Interviewer: A phenylalanine near the C terminus sits among charged side chains at this site on UPF0225 protein IWH25_09840, from Pseudomonadota. The binder is an antibody Fv.

The target sequence is: MGKAAADVCPCGSGQPYAGCCGRWHAGEAAPSAEALMRSRYCAYVLGLHDYLLATWHARTRPATLDEAPTRWLGLEVKRHAATGDDSATVEFVARYRAGGRGHRLHETSRFLREDGRWYYVDGDFAG

The starting design is: VH: QITLKESGPTLVKPTQTLTLTCTVSGFAVEFLSVNWIRQPPGKALEWLGVIKSNGDTNYNAAFMSRLTITKDNSKNQVVLTMNNMDPVDTATYYCARLQRPMGSAYFAYWGQGTLVTVSS VL: DIQMTQSPSSLSASVGDRVTITCKASQDIDIYLAWYQQKPGKAPKLLIYDATNRRTGVPDRFSGSGYGTDFTFTISSLQPEDIATYFCQQRYSSTFTFGQGTKLEIK

This is the structural model for those sequences.
Amino acid sequence: MGKAAADVCPCGSGQPYAGCCGRWHAGEAAPSAEALMRSRYCAYVLGLHDYLLATWHARTRPATLDEAPTRWLGLEVKRHAATGDDSATVEFVARYRAGGRGHRLHETSRFLREDGRWYYVDGDFAG
Amino acid sequence: QITLKESGPTLVKPTQTLTLTCTVSGFAVEFLSVNWIRQPPGKALEWLGVIKSNGDTNYNAAFMSRLTITKDNSKNQVVLTMNNMDPVDTATYYCARLQRPMGSAYFAYWGQGTLVTVSS
Amino acid sequence: DIQMTQSPSSLSASVGDRVTITCKASQDIDIYLAWYQQKPGKAPKLLIYDATNRRTGVPDRFSGSGYGTDFTFTISSLQPEDIATYFCQQRYSSTFTFGQGTKLEIK
Repeated sequence: MGKAAADVCPCGSGQPYAGCCGRWHAGEAAPSAEALMRSRYCAYVLGLHDYLLATWHARTRPATLDEAPTRWLGLEVKRHAATGDDSATVEFVARYRAGGRGHRLHETSRFLREDGRWYYVDGDFAG
Repeated sequence: QITLKESGPTLVKPTQTLTLTCTVSGFAVEFLSVNWIRQPPGKALEWLGVIKSNGDTNYNAAFMSRLTITKDNSKNQVVLTMNNMDPVDTATYYCARLQRPMGSAYFAYWGQGTLVTVSS
Repeated sequence: DIQMTQSPSSLSASVGDRVTITCKASQDIDIYLAWYQQKPGKAPKLLIYDATNRRTGVPDRFSGSGYGTDFTFTISSLQPEDIATYFCQQRYSSTFTFGQGTKLEIK
């Protein structure tokens, strides 16, 4: 376990990690694309590389993750929308520090649900 | 895994319309964004535009008056149309997709490229 | 559009030499710069992203540094297979732009 059960979840929900993204990290299926996206953000914060690969759609998944020194500072979900019965998008801004400077990642991520589980597919750069 | 392949090679005459097809294999193009990028001989790569999974497009302003990118989900293809071709448009044309690890965006997947020659 | 200017336009070096290529952006692009290798007749291959991050599988002799407007790409010990043209690319704006390239040859 990378975090104590009482710590506030890095995803910005305001809930303890154990009752939020920690559930999805422990193996429960995320109930929505937004929940999966938040859990993947937390997985980047906590260095849970196996979780990131396991929740990446098999056909778009990279063989390995690159290691980059990134300190994540926060997440803001802007919008989530169903695009079909088993497809959705989540628009978000993530803040991070790298190279001694603060940065913003603004992405609209796409997700598919297969066999009752959501998977990250790809994203669009928004700036 | 996912592969991209451009049609061609193609010879067009000045003023004619170029049509290139990018055939995507390994995943439904309905859920992917596909970019077009070209490289004139001996010159820099030029990003032309993108068609997003939902069909929305974003074009490089320098080309947008004569550029259209469309998608045919049933054939798993993305189509580039560029009107009023000129010899300066001679280039290798690529379809490509971004790989997006969190905090990054880079063109990790490219087609093999197709030569388009514009000559009288 | 953000203009990307590379220097030098061509470079000749011996096996084992340290090679340095620079890229200058027309405005502050933070760390949002990538370096690509392109061999004749082939599509570009990504080496470095976000200025300093080496893609998995890229040899450690390749590195990148910089932020803002001034960026550097380095090959610490040139190998024969490194003959290629090298490009920078910014991703700060949604209109992606590329440097004009640096041709690298072995003496």

How should I read the results?

Designer: Every structure is modelled, and each effect comes from comparing predicted interfaces, with nothing measured. H: and L: mark the heavy and light chains, numbered sequentially, and target residues have no prefix. Each mutant is compared with the parent sequence, the best design so far.

Interviewer: What does H:P101→Q do in CDR-H3?

Designer: It is expected to enhance affinity. Proline only grazes Y44 and W56, whereas glutamine hydrogen-bonds to the T64 backbone and rests against L65. Its reach and its amide donor, which proline lacks, probably explain the gain. The substitution is kept.

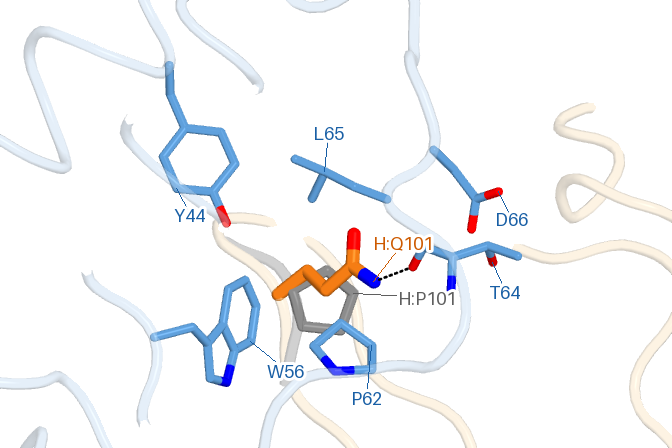
H:P101→Q near Y44, W56, T64 and L65, with the old side chain gray, the new one orange and target residues blue. Throughout, dashed lines are the polar contacts of just the one model drawn; the text counts only contacts that most of the models share.

Interviewer: And H:F31→L + H:S53→A + L:D30→E?

Designer: Predicted binding is improved, and all three carry forward. In CDR-H1, leucine keeps the backbone hydrogen bond to R110 and the L112 contact while adding T60 and V121, perhaps fitting better than a rigid ring. Nearby, H:A28 gains a backbone bond with R59. However, H:A53 gives up a hydrogen bond to R110, and L:E30 loses aspartate's bonds to R101 and H103. No single substitution can take the credit.

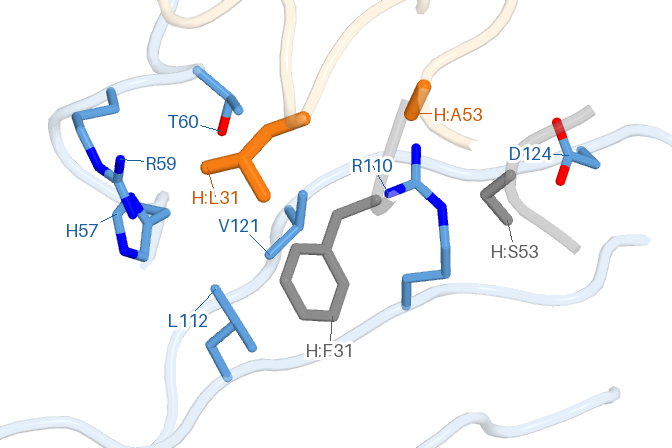
H:F31→L + H:S53→A with T60, R110, L112 and V121.

Interviewer: What about H:F27→I + L:Y32→F, in the first CDR of each chain?

Designer: The pair is predicted to boost binding and joins the parent sequence. Isoleucine settles against R59 and phenylalanine against H103, where the old rings make only glancing contact. H:S33 gains a hydrogen bond to D124, though H:A28 loses its bond to R59. Closer packing at either position may be responsible.

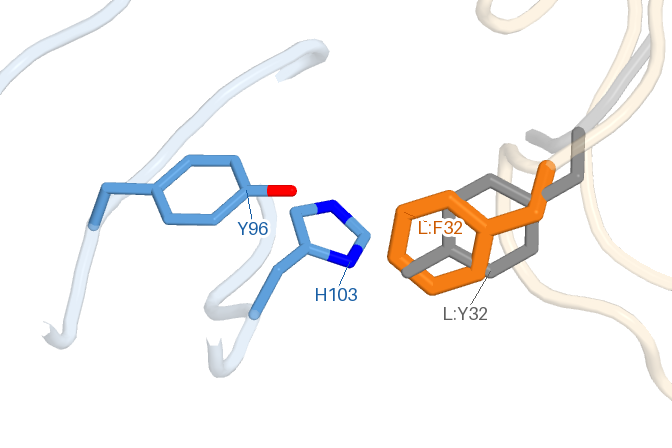
L:Y32→F beside Y96 and H103.

Interviewer: How does L:E30→R + L:R91→Y fare?

Designer: Predicted binding is sharply reduced, so the parent sequence stays. In that parent, L:E30 now hydrogen-bonds to H103, which arginine hardly reaches. In CDR-L3, tyrosine largely loses the contact L:R91 makes with F125, that C-terminal phenylalanine. Either loss could matter, as could placing a positive charge near R101.

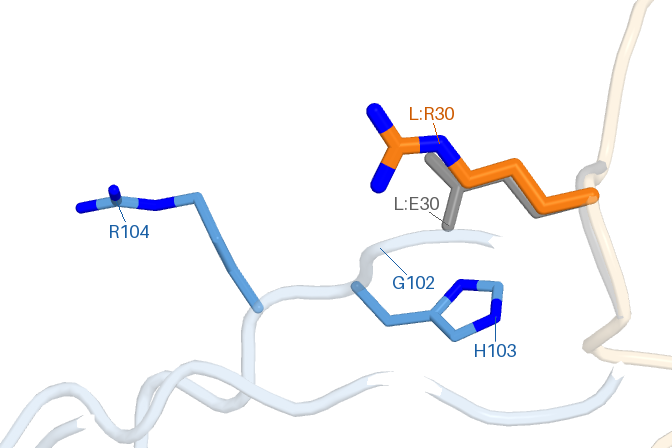
L:E30→R near G102, H103 and R104.

Interviewer: What happens with H:S33→E + H:Q101→D + L:E30→D?

Designer: This mutant is expected to reduce affinity greatly. H:E33 replaces a hydrogen bond to D124 with a negative charge beside it. H:D101 bonds to Y44, but gives up glutamine's bonds to the T64 and D66 backbone and sits near the D66 carboxylate. Repulsion plausibly outweighs the salt bridge that L:D30 makes with R101.

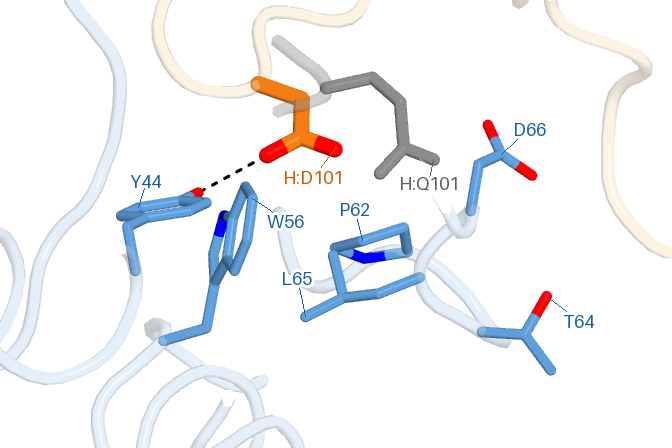
H:Q101→D among Y44, T64, L65 and D66.

Interviewer: And H:S104→G + L:Y49→R + L:N53→R?

Designer: Together they are predicted to diminish binding. Framework residue L:Y49 lies against D66 and hydrogen-bonds to it, while arginine offers a salt bridge instead. L:R53 engages A68, P69 and the E67 backbone more than asparagine does, and glycine loses a faint F125 contact. The new contacts look reasonable, so the cost may lie in CDR-H3, which loses packing against W56, P62 and L65.

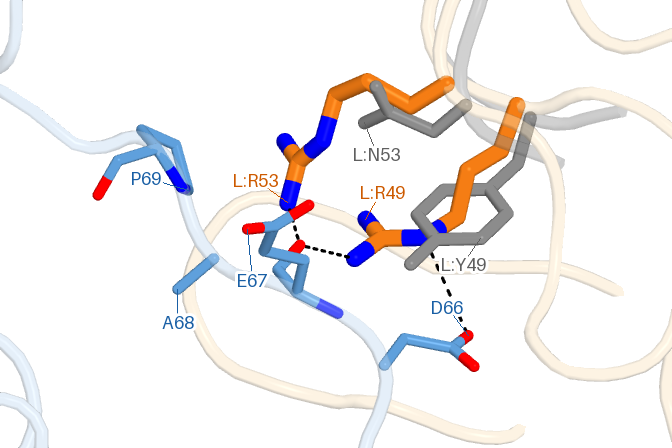
L:Y49→R + L:N53→R along D66, E67, A68 and P69.

Interviewer: What does H:A105→I do by itself?

Designer: It is expected to reduce affinity. Both side chains contact F125, but with isoleucine the rest of CDR-H3 shifts: H:Q99 leaves P62, H:R100 leaves W56, and H:M102 trades L65 for Y41. The branched side chain may be too bulky for the loop's earlier arrangement.

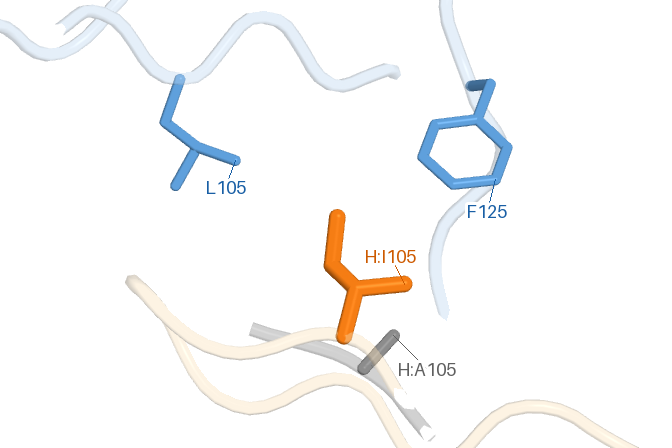
H:A105→I next to L105 and F125.

Interviewer: How about H:A53→S + L:E30→D?

Designer: Predicted binding is reduced on restoring these starting residues. Serine in CDR-H2 regains its hydrogen bond to R110. Aspartate still bonds to H103 but lacks glutamate's packing there, and contacts with W56, L65 and F125 are lost elsewhere. This supports keeping alanine and glutamate as a pair, without separating their effects.

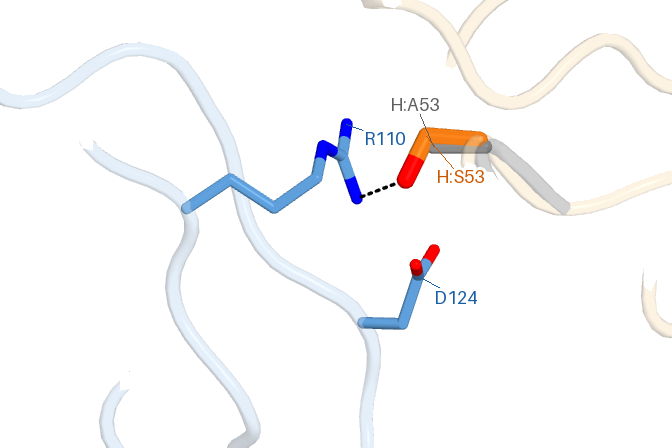
H:A53→S near R110 and D124.

Interviewer: What comes of H:G26→R + H:G103→I?

Designer: The combination is predicted to diminish binding. Both glycines only brush the target. H:R26 makes a backbone hydrogen bond to R59 but brings like charges together. H:I103 reaches W72 and Y96, while H:R100 loses its hold on W56 and G123. Repulsion or lost glycine flexibility could be the cause.

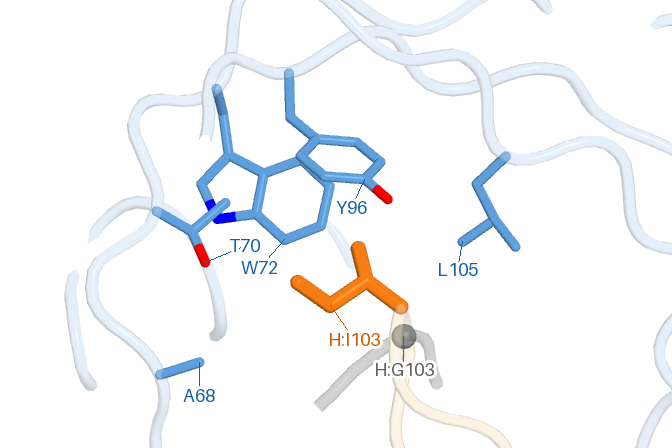
H:G103→I with W72, Y96 and L105.

Interviewer: And H:L31→W + H:G103→F?

Designer: These are expected to reduce affinity. Tryptophan spreads over S87, R110 and L112 but lacks leucine's backbone bond to R110. Phenylalanine meets A68, T70, W72 and Y96, far more than glycine does. The contacts don't clearly explain the result, though the missing bond may contribute.

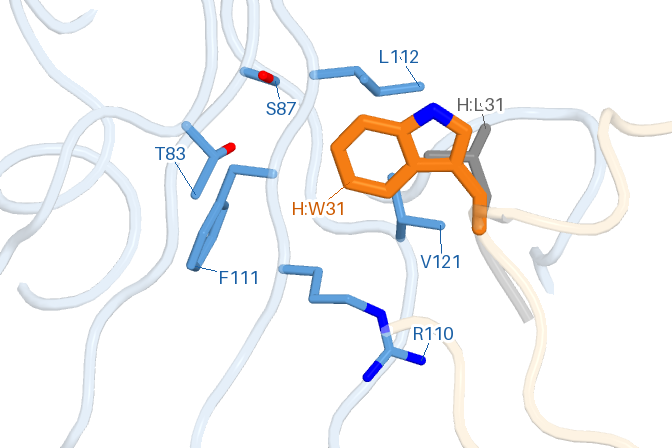
H:L31→W near S87, R110, L112 and V121.

Interviewer: What about H:L32→W + H:A105→D + H:Y109→Q?

Designer: Predicted binding is greatly reduced. In the parent sequence, H:A105 sits against F125, H:L32 skims T60, R110 and D122, and H:Y109 skims R61. The mutant cannot be placed reliably on the target, so there are no new contacts to interpret. Crowding by tryptophan, or a charge against F125, is only a guess.

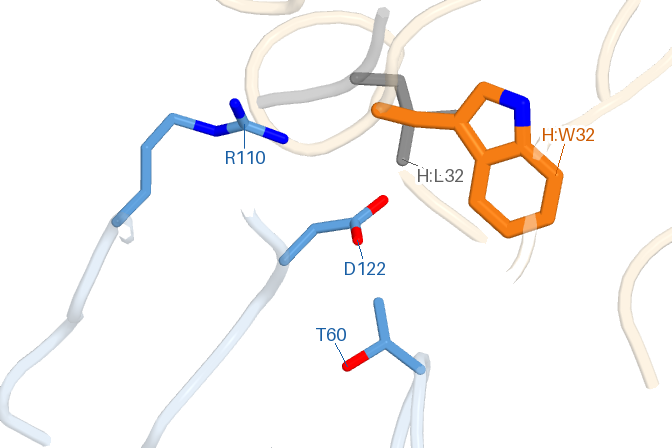
H:L32→W with T60, R110 and D122.

Interviewer: How does H:R100→K + L:I31→M compare?

Designer: It is predicted to diminish binding. Arginine forms a salt bridge with E107, lies against W56 and F125, and bonds to the G123 backbone. Lysine keeps G123 and F125, but loses W56 and pairs with D124 instead. Methionine retains isoleucine's H103 contact and adds A98. Arginine's broad, flat guanidinium may suit this spot better, although neither substitution is isolated.

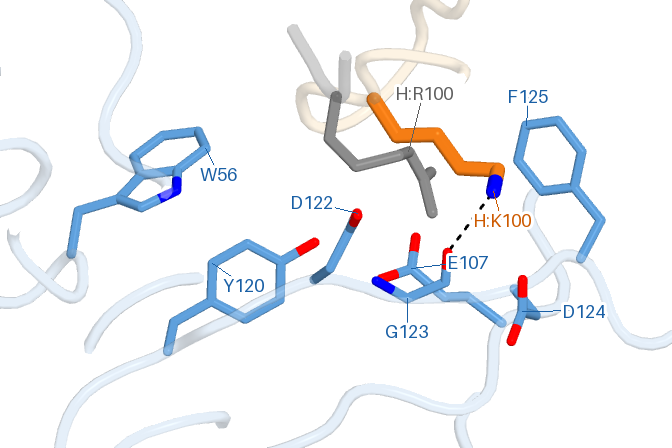
H:R100→K among W56, E107, G123, D124 and F125.

Interviewer: What is the effect of H:G26→W + H:S33→Y + L:T56→L?

Designer: Expected affinity is reduced by a wide margin. In CDR-L2, leucine keeps the backbone bond to D66 and touches T64, but has no hydroxyl to replace threonine's side-chain bond. H:W26 engages R59 as H:I2 loses R59 and T60. H:Y33 keeps the D124 bond and adds packing there as H:K52 loses it. The large rings may simply displace useful neighbours.

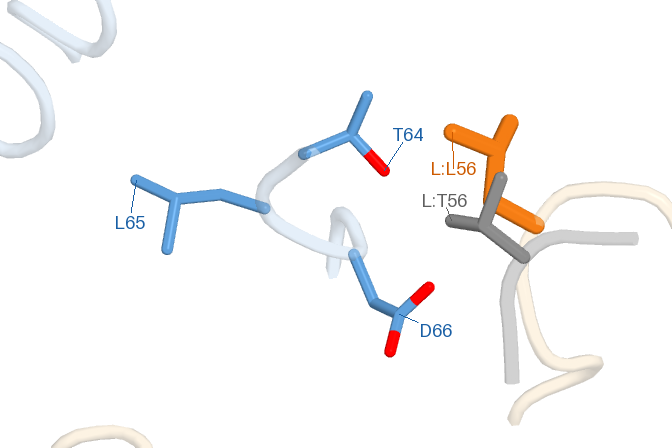
L:T56→L beside T64, L65 and D66.

Interviewer: And H:Y106→T + L:F32→Y + L:R91→K?

Designer: This mutant is predicted to diminish binding severely. Threonine loses a marginal D66 contact. L:Y32 barely meets H103, where phenylalanine sits snugly, and L:K91 barely meets F125, where arginine does the same. Those two substitutions look conservative, yet each loosens contact with a target ring, which may account for the drop.

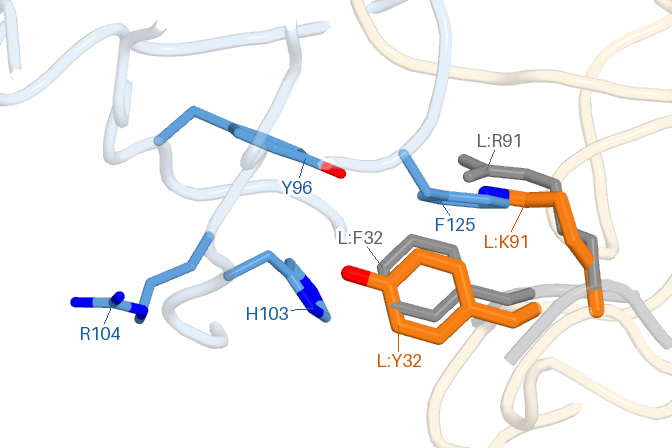
L:F32→Y + L:R91→K near Y96, H103, R104 and F125.

Interviewer: Which design comes out best overall?

Designer: The one carrying H:F27→I + H:F31→L + H:S53→A + H:P101→Q + L:D30→E + L:Y32→F. Its predicted binding is much improved over the start, and its interface is modelled with confidence.

Its sequence is: VH: QITLKESGPTLVKPTQTLTLTCTVSGIAVELLSVNWIRQPPGKALEWLGVIKANGDTNYNAAFMSRLTITKDNSKNQVVLTMNNMDPVDTATYYCARLQRQMGSAYFAYWGQGTLVTVSS VL: DIQMTQSPSSLSASVGDRVTITCKASQDIEIFLAWYQQKPGKAPKLLIYDATNRRTGVPDRFSGSGYGTDFTFTISSLQPEDIATYFCQQRYSSTFTFGQGTKLEIK

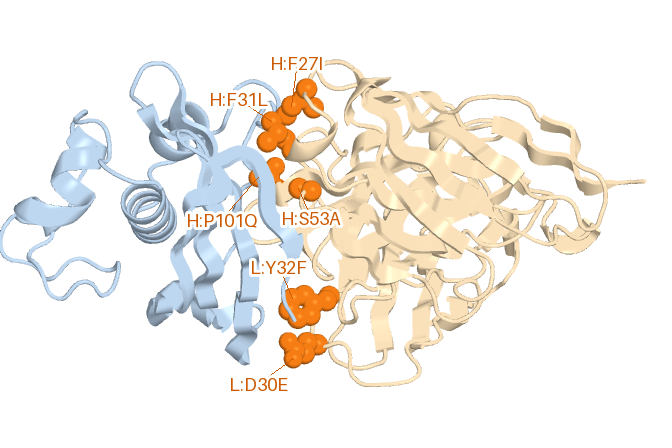
The final complex, with the target pale blue, the binder pale orange and side chains that differ from the start as orange spheres.

Interviewer: So what does this target want from a binder?

Designer: The predictions favor an interface centred on CDR-H3. The clearest evidence, from single substitutions, supports glutamine at H:101, bonding to the backbone around T64, and a small alanine at H:105 against F125. Alongside them, H:R97 pairs with D122, H:R100 spans W56, E107 and F125, and H:M102 rests on Y44, L65 and A68. Many mutants with weaker predicted binding lose the contact of H:R100 with W56 or of H:M102 with L65.

The other preferences come from combined substitutions and are less certain. The heavy chain does best with aliphatic side chains at H:27, H:31 and H:53, facing R59, L112 and R110, and a small hydroxyl at H:33 for D124. In the light chain, the models favor L:E30, L:I31 and L:F32 around H103, the hydroxyls of L:Y49 and L:T56 at D66, and L:R91 on F125.

They disfavor acids beside D66 or D124, arginine at H:26 or L:30, lysine replacing the interface arginines, and bulky residues at H:26, H:33, H:103 or H:105, even where those add contacts.